The target is a MIP18 family-like domain-containing protein from Actinomycetota.

Target sequence: MVTEERVRDQLRNVIDPELGMDLVELGLIYDIGIHDEGRHVDVTFSLTSPMCPVGDLIQEQVETEVLSIEGVETVNAQLTFEPMWNPDMMSPAAKLFFGR

Starting binder sequence: SRAATRAFHRYVREQVRYQFRLLRKILRAHAGRKLARELLALIDEYEEEFEEAYDEADPELTFREFQRAFLRIFRRAKREALRRIRAAR

A model of the two together, with the target as the first chain:
């Protein structure tokens, strides 16, 4: 069964190349919507900056990673900067790693 | 610098190769044996197209232009393969 937890686990495979840390630990996954008994997943995510040079690549990675989950048939990955990301959104482990 | 640019370009290449591997796993999981074999051959052709584009790319292309080349080729591959899987169901 497709769950938010399962989707977050898959998204740990998406690494922000500037910080070297996955999107989940960085707090860049803002929302996960699971629909049609798990066959459709909406992911709302962000980047550390609107000027991120790999934003389109990361968006494609998010879509394909979630699509690889058993039972998922369609995925929509939506990039937003509302709210703007800031380092306080990182997990406690990520904050410790970067010395915060 | 030239070293940082080359490192970024190699990163994009590695990520594209990873994306093609993931697409192949999706296709193997969702297609019957005959269709899977046909789609994997199709994906091989698209990945070859990407590798040729990467090898021939102007080293002065911006990071955004580099990504655009990947997304054009990979998105075509994914869209075509998934369309054929859905048509077979």
């Amino acid at each position: 069964m497709v769950t938010e937890e399962r989707v977050r686990d898959q998204l740990r495979n998406v690494i922000d190349p500037e910080l070297g840390m996955d999107l989940v630990e960085l707090g860049l996954i803002y929302d996960i919507g699971i629909h049609d008994e798990g066959r459709h997943v909406d992911v709302t995510f962000s980047l550390t900056s609107p000027m991120c040079p790999v934003g389109d690549l990361i968006q494609e990675q998010v879509e394909t990673e979630v699509l690889s989950i058993e039972g998922v048939e369609t995925v929509n990955a939506q990039l937003t900067f509302e709210p703007m990301w800031n380092p306080d959104m990182m997990s406690p482990a990520a904050k410790l790693f970067f010395g915060r | 610098s030239r070293a940082a640019t080359r490192a970024f370009h190699r990163y994009v290449r590695e990520q594209v190769r990873y994306q093609f591997r993931l697409l192949r796993k999706i296709l193997r999981a969702h297609a019957g044996r005959k269709l899977a074999r046909e789609l994997l051959a199709l994906i091989d052709e698209y990945e070859e197209e990407f590798e040729e584009a990467y090898d021939e790319a102007d080293p002065e292309l911006t990071f955004r232009e580099f990504q655009r080349a990947f997304l054009r080729i990979f998105r075509r591959a994914k869209r075509e393969a998934l369309r054929r899987i859905r048509a077979a169901r």

All structures and binding outcomes here are computed predictions, and none comes from an experiment.

The first variant puts F70W into the binder's third helix, and the modelled interface deteriorates. Neither the phenylalanine nor the tryptophan keeps a steady contact with the target, so the contacts do not explain the result. The larger ring may simply be harder to accommodate. The starting sequence remains the baseline, the best design so far, on which each new variant is built and against which it is judged.

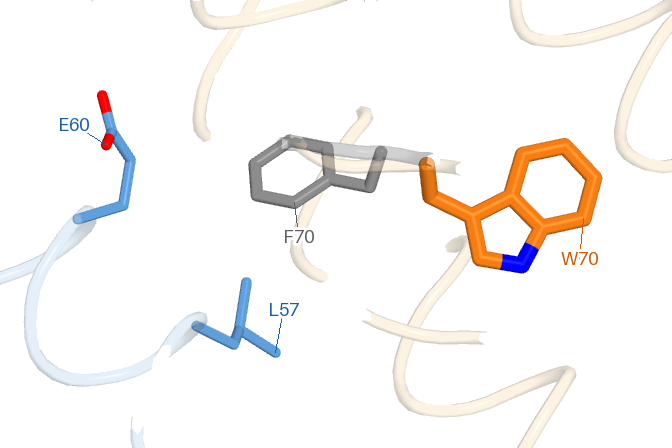
F70W near target L57 and E60, with the old side chain in gray, the new one in orange and target residues in blue. The close-ups each come from a single predicted structure, whose polar contacts are dashed; a bond that most other predictions lack is treated as absent in the text.

With Y11K, in the binder's first helix, the modelled interface also deteriorates. The tyrosine rests against target P17 and L57, whereas the lysine exchanges that packing for a hydrogen bond to the backbone of P17. A charged side chain is probably a poor match for these nonpolar neighbours, even when its tip finds a partner. Y11 stays.

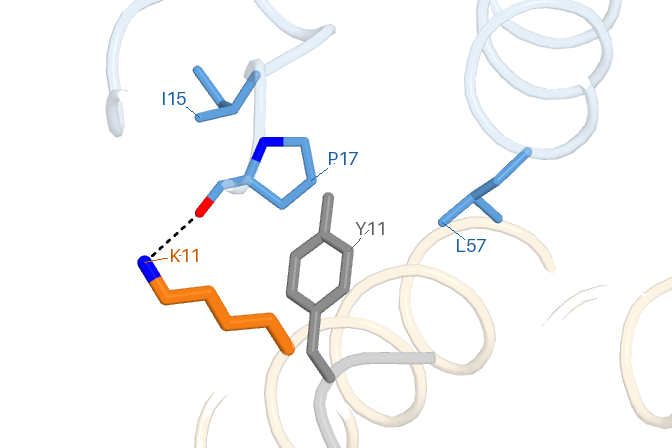
Y11K alongside target I15, P17 and L57.

R75Y, in helix 3, makes the modelled interface deteriorate sharply. The arginine forms a salt bridge with target E60. Tyrosine still lies against that glutamate but has no positive charge to offer it, which suggests that pairing the charge matters much more here than covering the surface. The mutation is dropped.

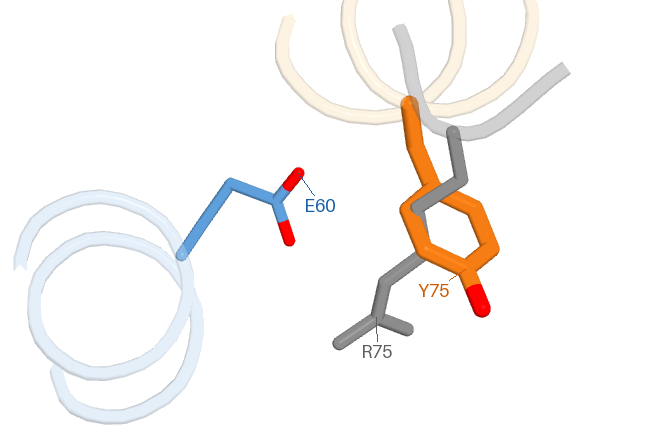
R75Y next to target E60.

Q67V changes another helix 3 residue, and the modelled interface improves. The glutamine hydrogen-bonds to the backbone of target P53, D56 and L57 while touching V54, D56 and L57. Valine gives up the hydrogen bonds and keeps only the packing with V54 and L57. A compact hydrophobic group plausibly suits this patch better, since an amide must shed water before it can bond to anything else. V67 becomes part of the baseline.

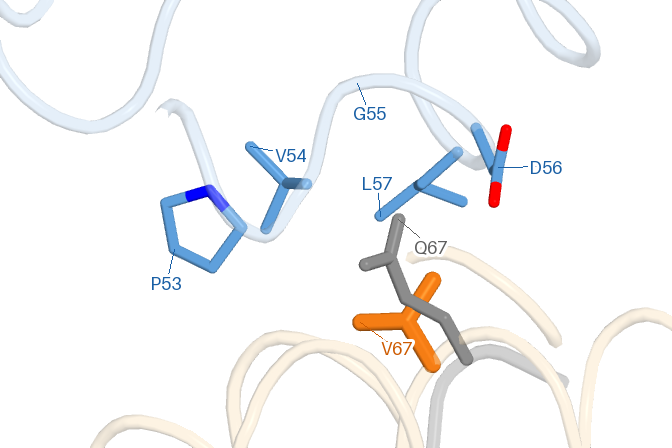
Q67V against the target stretch from P53 to L57.

The modelled interface deteriorates when F8L is introduced in helix 1. The phenylalanine ring reaches target V54, but leucine finds no lasting contact with the target. Binder F63 picks up a contact with V54, apparently without making up for the loss. The reach and broad face of the ring seem useful, and F8 is retained.

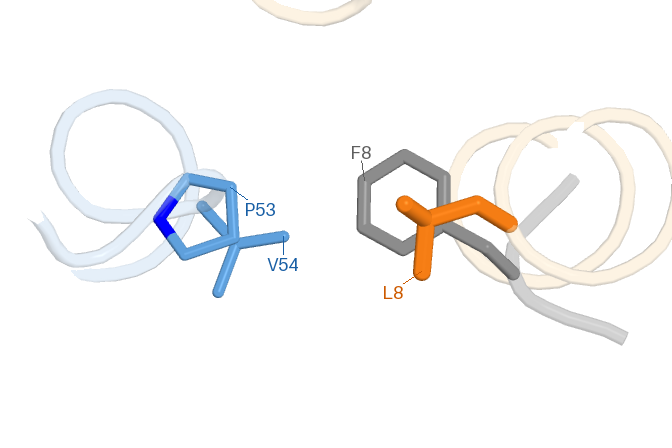
F8L with target P53 and V54.

Q19S, further along helix 1, leaves the modelled interface about the same. Glutamine lies against target Q61 and hydrogen-bonds to T64, while the much shorter serine only grazes Q61. Binder R75 also loses its packing against target E60. That so little changes overall hints that the glutamine's interactions bring little net benefit. The baseline is unchanged.

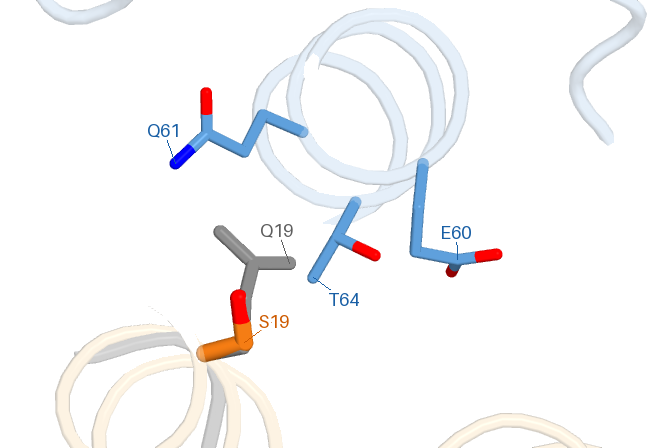
Q19S facing target E60, Q61 and T64.

Next comes H30L in helix 1, and the modelled interface deteriorates. The histidine just brushes target L67 and V72, and leucine holds no steady contact at all. Elsewhere, binder K78 loses its salt bridge to target E63, and binder L82 comes away from target L67. The cost may therefore be indirect, through a shift in how helix 3 sits. The leucine is not kept.

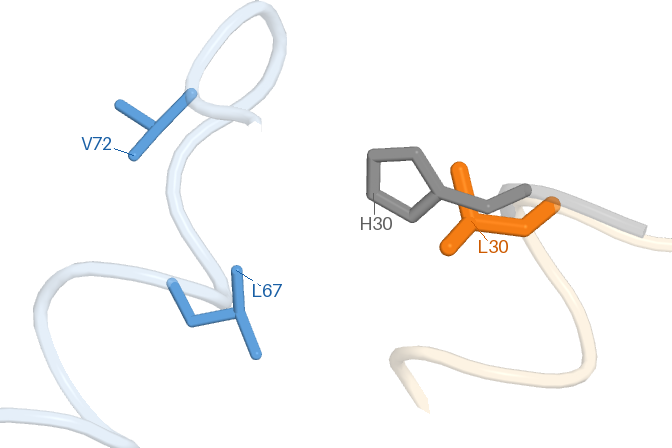
H30L close to target L67 and V72.

L82Y, in helix 3, likewise causes the modelled interface to deteriorate. Both leucine and tyrosine sit against target L67, so the contacts alone give no reason for the difference. One possibility is that a rigid ring with a polar tip fits this spot less neatly than a branched aliphatic side chain does. The baseline keeps L82.

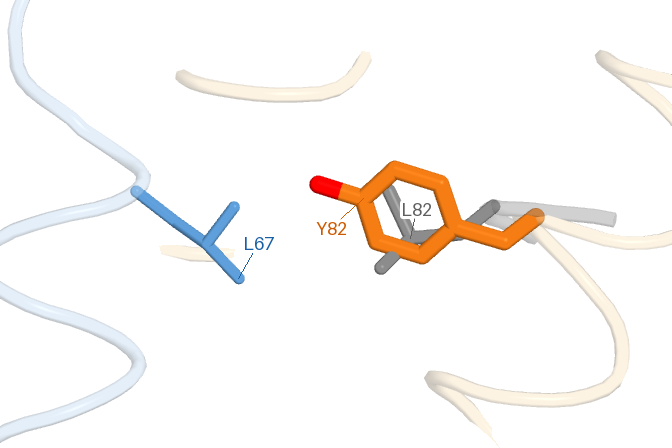
L82Y beside target L67.

Under I26Q, in helix 1, the modelled interface deteriorates by a wide margin. Isoleucine covers target L67 and S68, whereas glutamine reaches only L67, and binder L82 loses its own contact with that leucine. Binder I26 and L82 appear to form a shared hydrophobic surface for target L67, which a polar amide would disrupt. I26 stays in place.

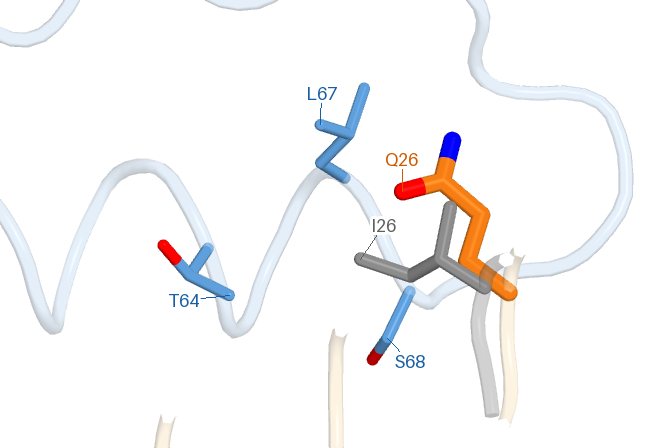
I26Q among target T64, L67 and S68.

R86K makes no appreciable difference to the modelled interface. This helix 3 position has no consistent contact with the target as either arginine or lysine, and the swap preserves the positive charge. A neutral result fits a conservative change at a residue with no direct role in the interface, and the baseline retains R86.

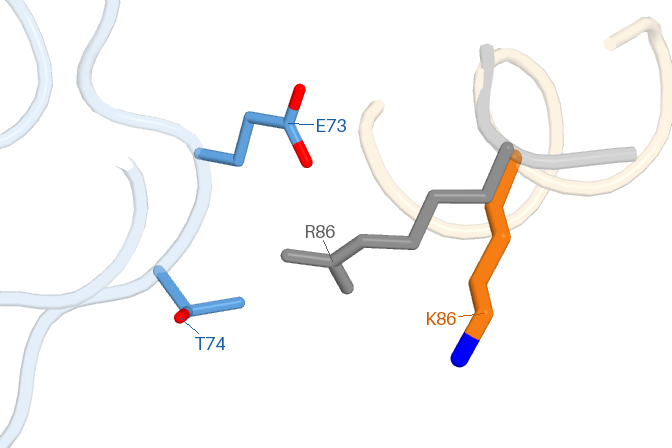
R86K in the vicinity of target E73 and T74.

Returning to helix 1 with H30K, the modelled interface improves. Where histidine only skims target L67 and V72, lysine lies along L67 and donates a hydrogen bond to the backbone of V72. Its long carbon chain can provide nonpolar contact while its amino group reaches a carbonyl. Leucine has neither that length nor a donor, which may explain why the two substitutions go in opposite directions. K30 joins V67 in the baseline.

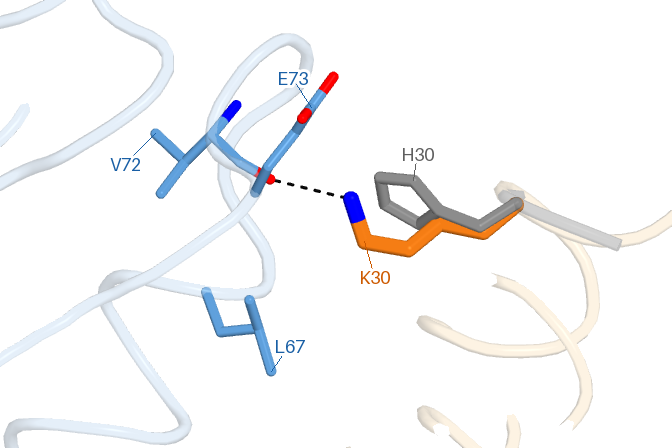
H30K with target L67, V72 and E73.

L71K places a lysine in helix 3, and the modelled interface deteriorates. The leucine spans target D56, L57 and E60, while the lysine engages only D56, adding a salt bridge to it. The effects spread across the binder: Y11 and Q15 lose target L57, and R64 loses its hydrogen bond to the backbone of target C52. New contacts from binder F8 to target P17 and P53, and from binder F70 to target L57, do not compensate. Hydrophobic packing here seems worth more than an extra charge pair, and L71 remains.

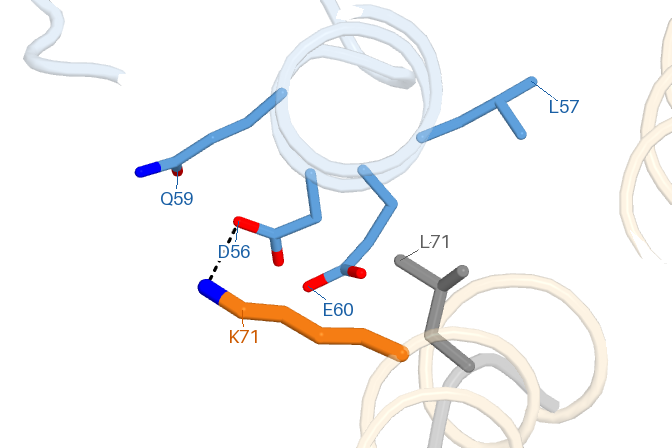
L71K amid target D56, L57, Q59 and E60.

The modelled interface improves with Q19L in helix 1. Leucine gives up the glutamine's hydrogen bond to target T64 but nestles against E60, Q61 and T64, although binder R75 loses its packing with target E60. These polar target residues all have carbon atoms that a hydrophobic side chain can cover. Taken with the neutral Q19S result, this suggests that the hydrogen bond is dispensable and that broader packing supplies the gain. L19 is carried forward with K30 and V67.

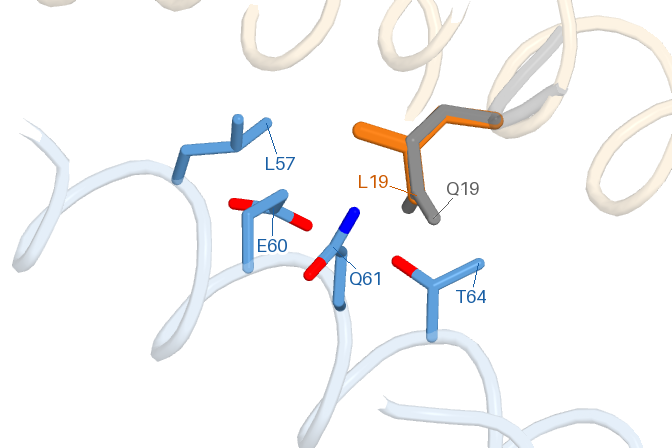
Q19L opposite target L57, E60, Q61 and T64.

After R64Q, in helix 3, the modelled interface is essentially unchanged. The arginine hydrogen-bonds to the backbone of target C52, in a loop, and the glutamine makes only a glancing contact with target P53. Neither that bond nor the positive charge looks essential, perhaps because water can satisfy the backbone about as well. The baseline keeps R64.

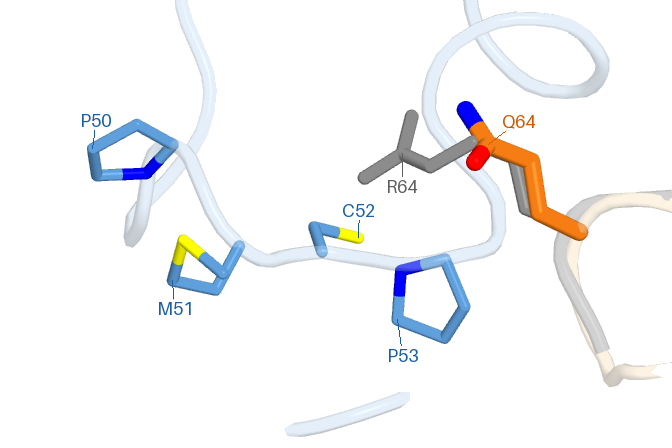
R64Q by the target loop residues P50, M51, C52 and P53.

Y11M revisits helix 1, and the modelled interface holds level. Methionine keeps the tyrosine's contact with target P17 but not the one with L57. Since lysine also loses L57 and fares worse, the likelier requirement at this position is an uncharged side chain that can lie against the proline, with or without an aromatic ring. Y11 is retained.

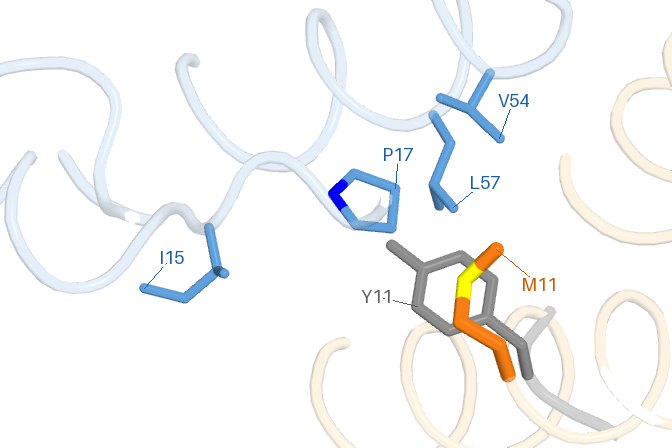
Y11M near target I15, P17, V54 and L57.

With K78N in helix 3, the modelled interface deteriorates severely. In the baseline, the lysine forms salt bridges with target E60 and E63. The variant cannot be placed on the target with any confidence, so its contacts are unknown. Asparagine is short and neutral, and a reasonable inference is that it removes a charge pairing that helps position the whole binder. K78 stays.

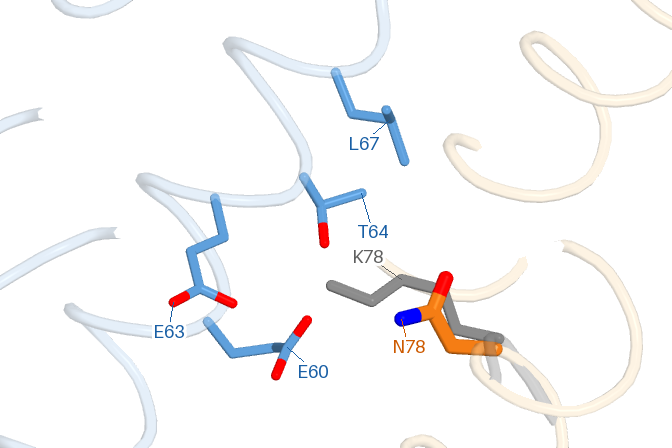
K78N, with the variant superimposed on the baseline's pose, near target E60, E63, T64 and L67.

R68Y, also in helix 3, leaves the modelled interface much as it was. The arginine's salt bridge to target D56 gives way to a faint contact between the tyrosine and that aspartate. The same substitution is very costly at binder position 75, so salt bridges evidently differ in how much they contribute. The tyrosine is not adopted.

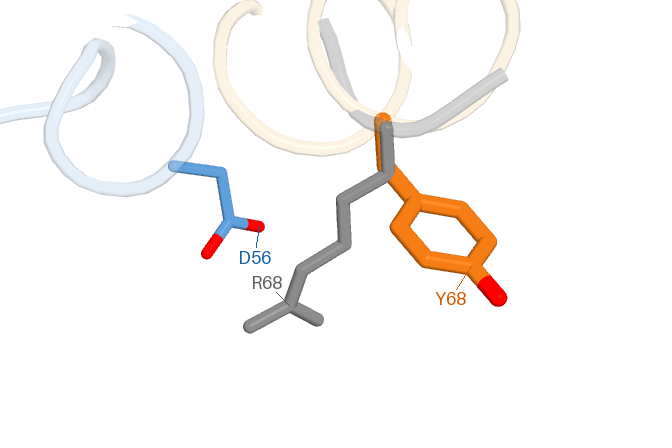
R68Y next to target D56.

At the same position, R68K has little effect on the modelled interface. Lysine keeps the positive charge and rests against target D56, but does not form the arginine's salt bridge. With both an aromatic and a basic replacement tolerated, that bridge appears optional. R68 remains in the baseline.

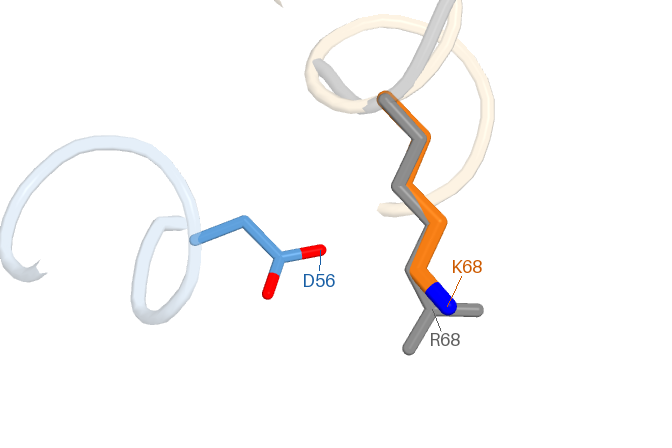
R68K alongside target D56.

The modelled interface stays about the same with Q15I in helix 1. Glutamine touches target L57 and hydrogen-bonds to Q61, while isoleucine makes packing contacts with both. The added nonpolar contact may roughly offset the lost hydrogen bond, and the baseline keeps Q15.

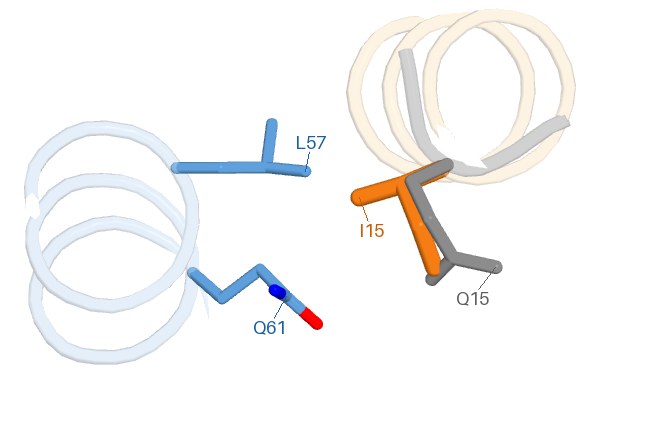
Q15I facing target L57 and Q61.

The best design overall is Q19L/H30K/Q67V. Its modelled interface improves greatly on that of the starting binder and is predicted with confidence.

Final binder sequence: SRAATRAFHRYVREQVRYLFRLLRKILRAKAGRKLARELLALIDEYEEEFEEAYDEADPELTFREFVRAFLRIFRRAKREALRRIRAAR

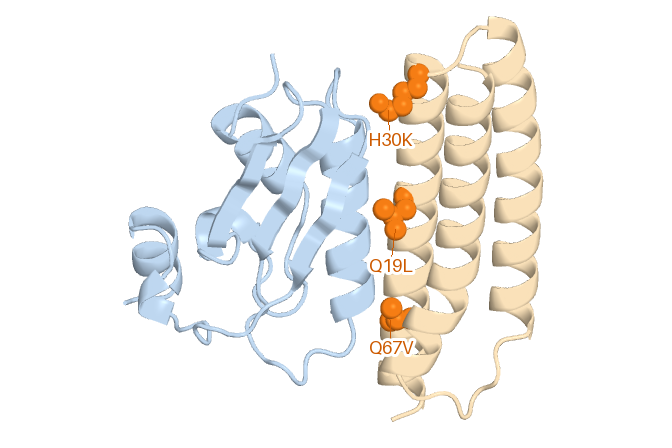
The whole final complex, with the target in pale blue, the binder in pale orange and the side chains changed by Q19L/H30K/Q67V as orange spheres.

For this target, the predictions favor a binder whose first and third helices combine hydrophobic coverage with well-placed positive charge. The charges that matter most are binder R75, paired with target E60, and binder K78, paired with target E60 and E63. Both positions appear to need a long, basic side chain. Binder positions 15, 64, 68 and 86 are more forgiving, at least for the substitutions tried.

Around target P17, P53, V54 and L57, the models prefer largely nonpolar binder residues: an aromatic ring at 8, tyrosine or methionine at 11, a compact valine at 67 and leucine at 71. Leucine at binder position 19 extends that coverage over target E60, Q61 and T64. Target L67 is best served by the binder's aliphatic I26 and L82, together with K30, which also reaches the backbone of target V72. Binder Y18, L22, F63, F74 and R89 contact the target too, but no variant tests their importance.

The predictions argue against neutralizing binder positions 75 or 78, putting lysine at 11 or 71, or making 26 polar. They also disfavor leucine at 8 or 30 and bulkier rings at 70 or 82. A new hydrogen bond or salt bridge is expected to help when it comes with added packing, as at position 30, and to be a poor trade when it displaces hydrophobic contact.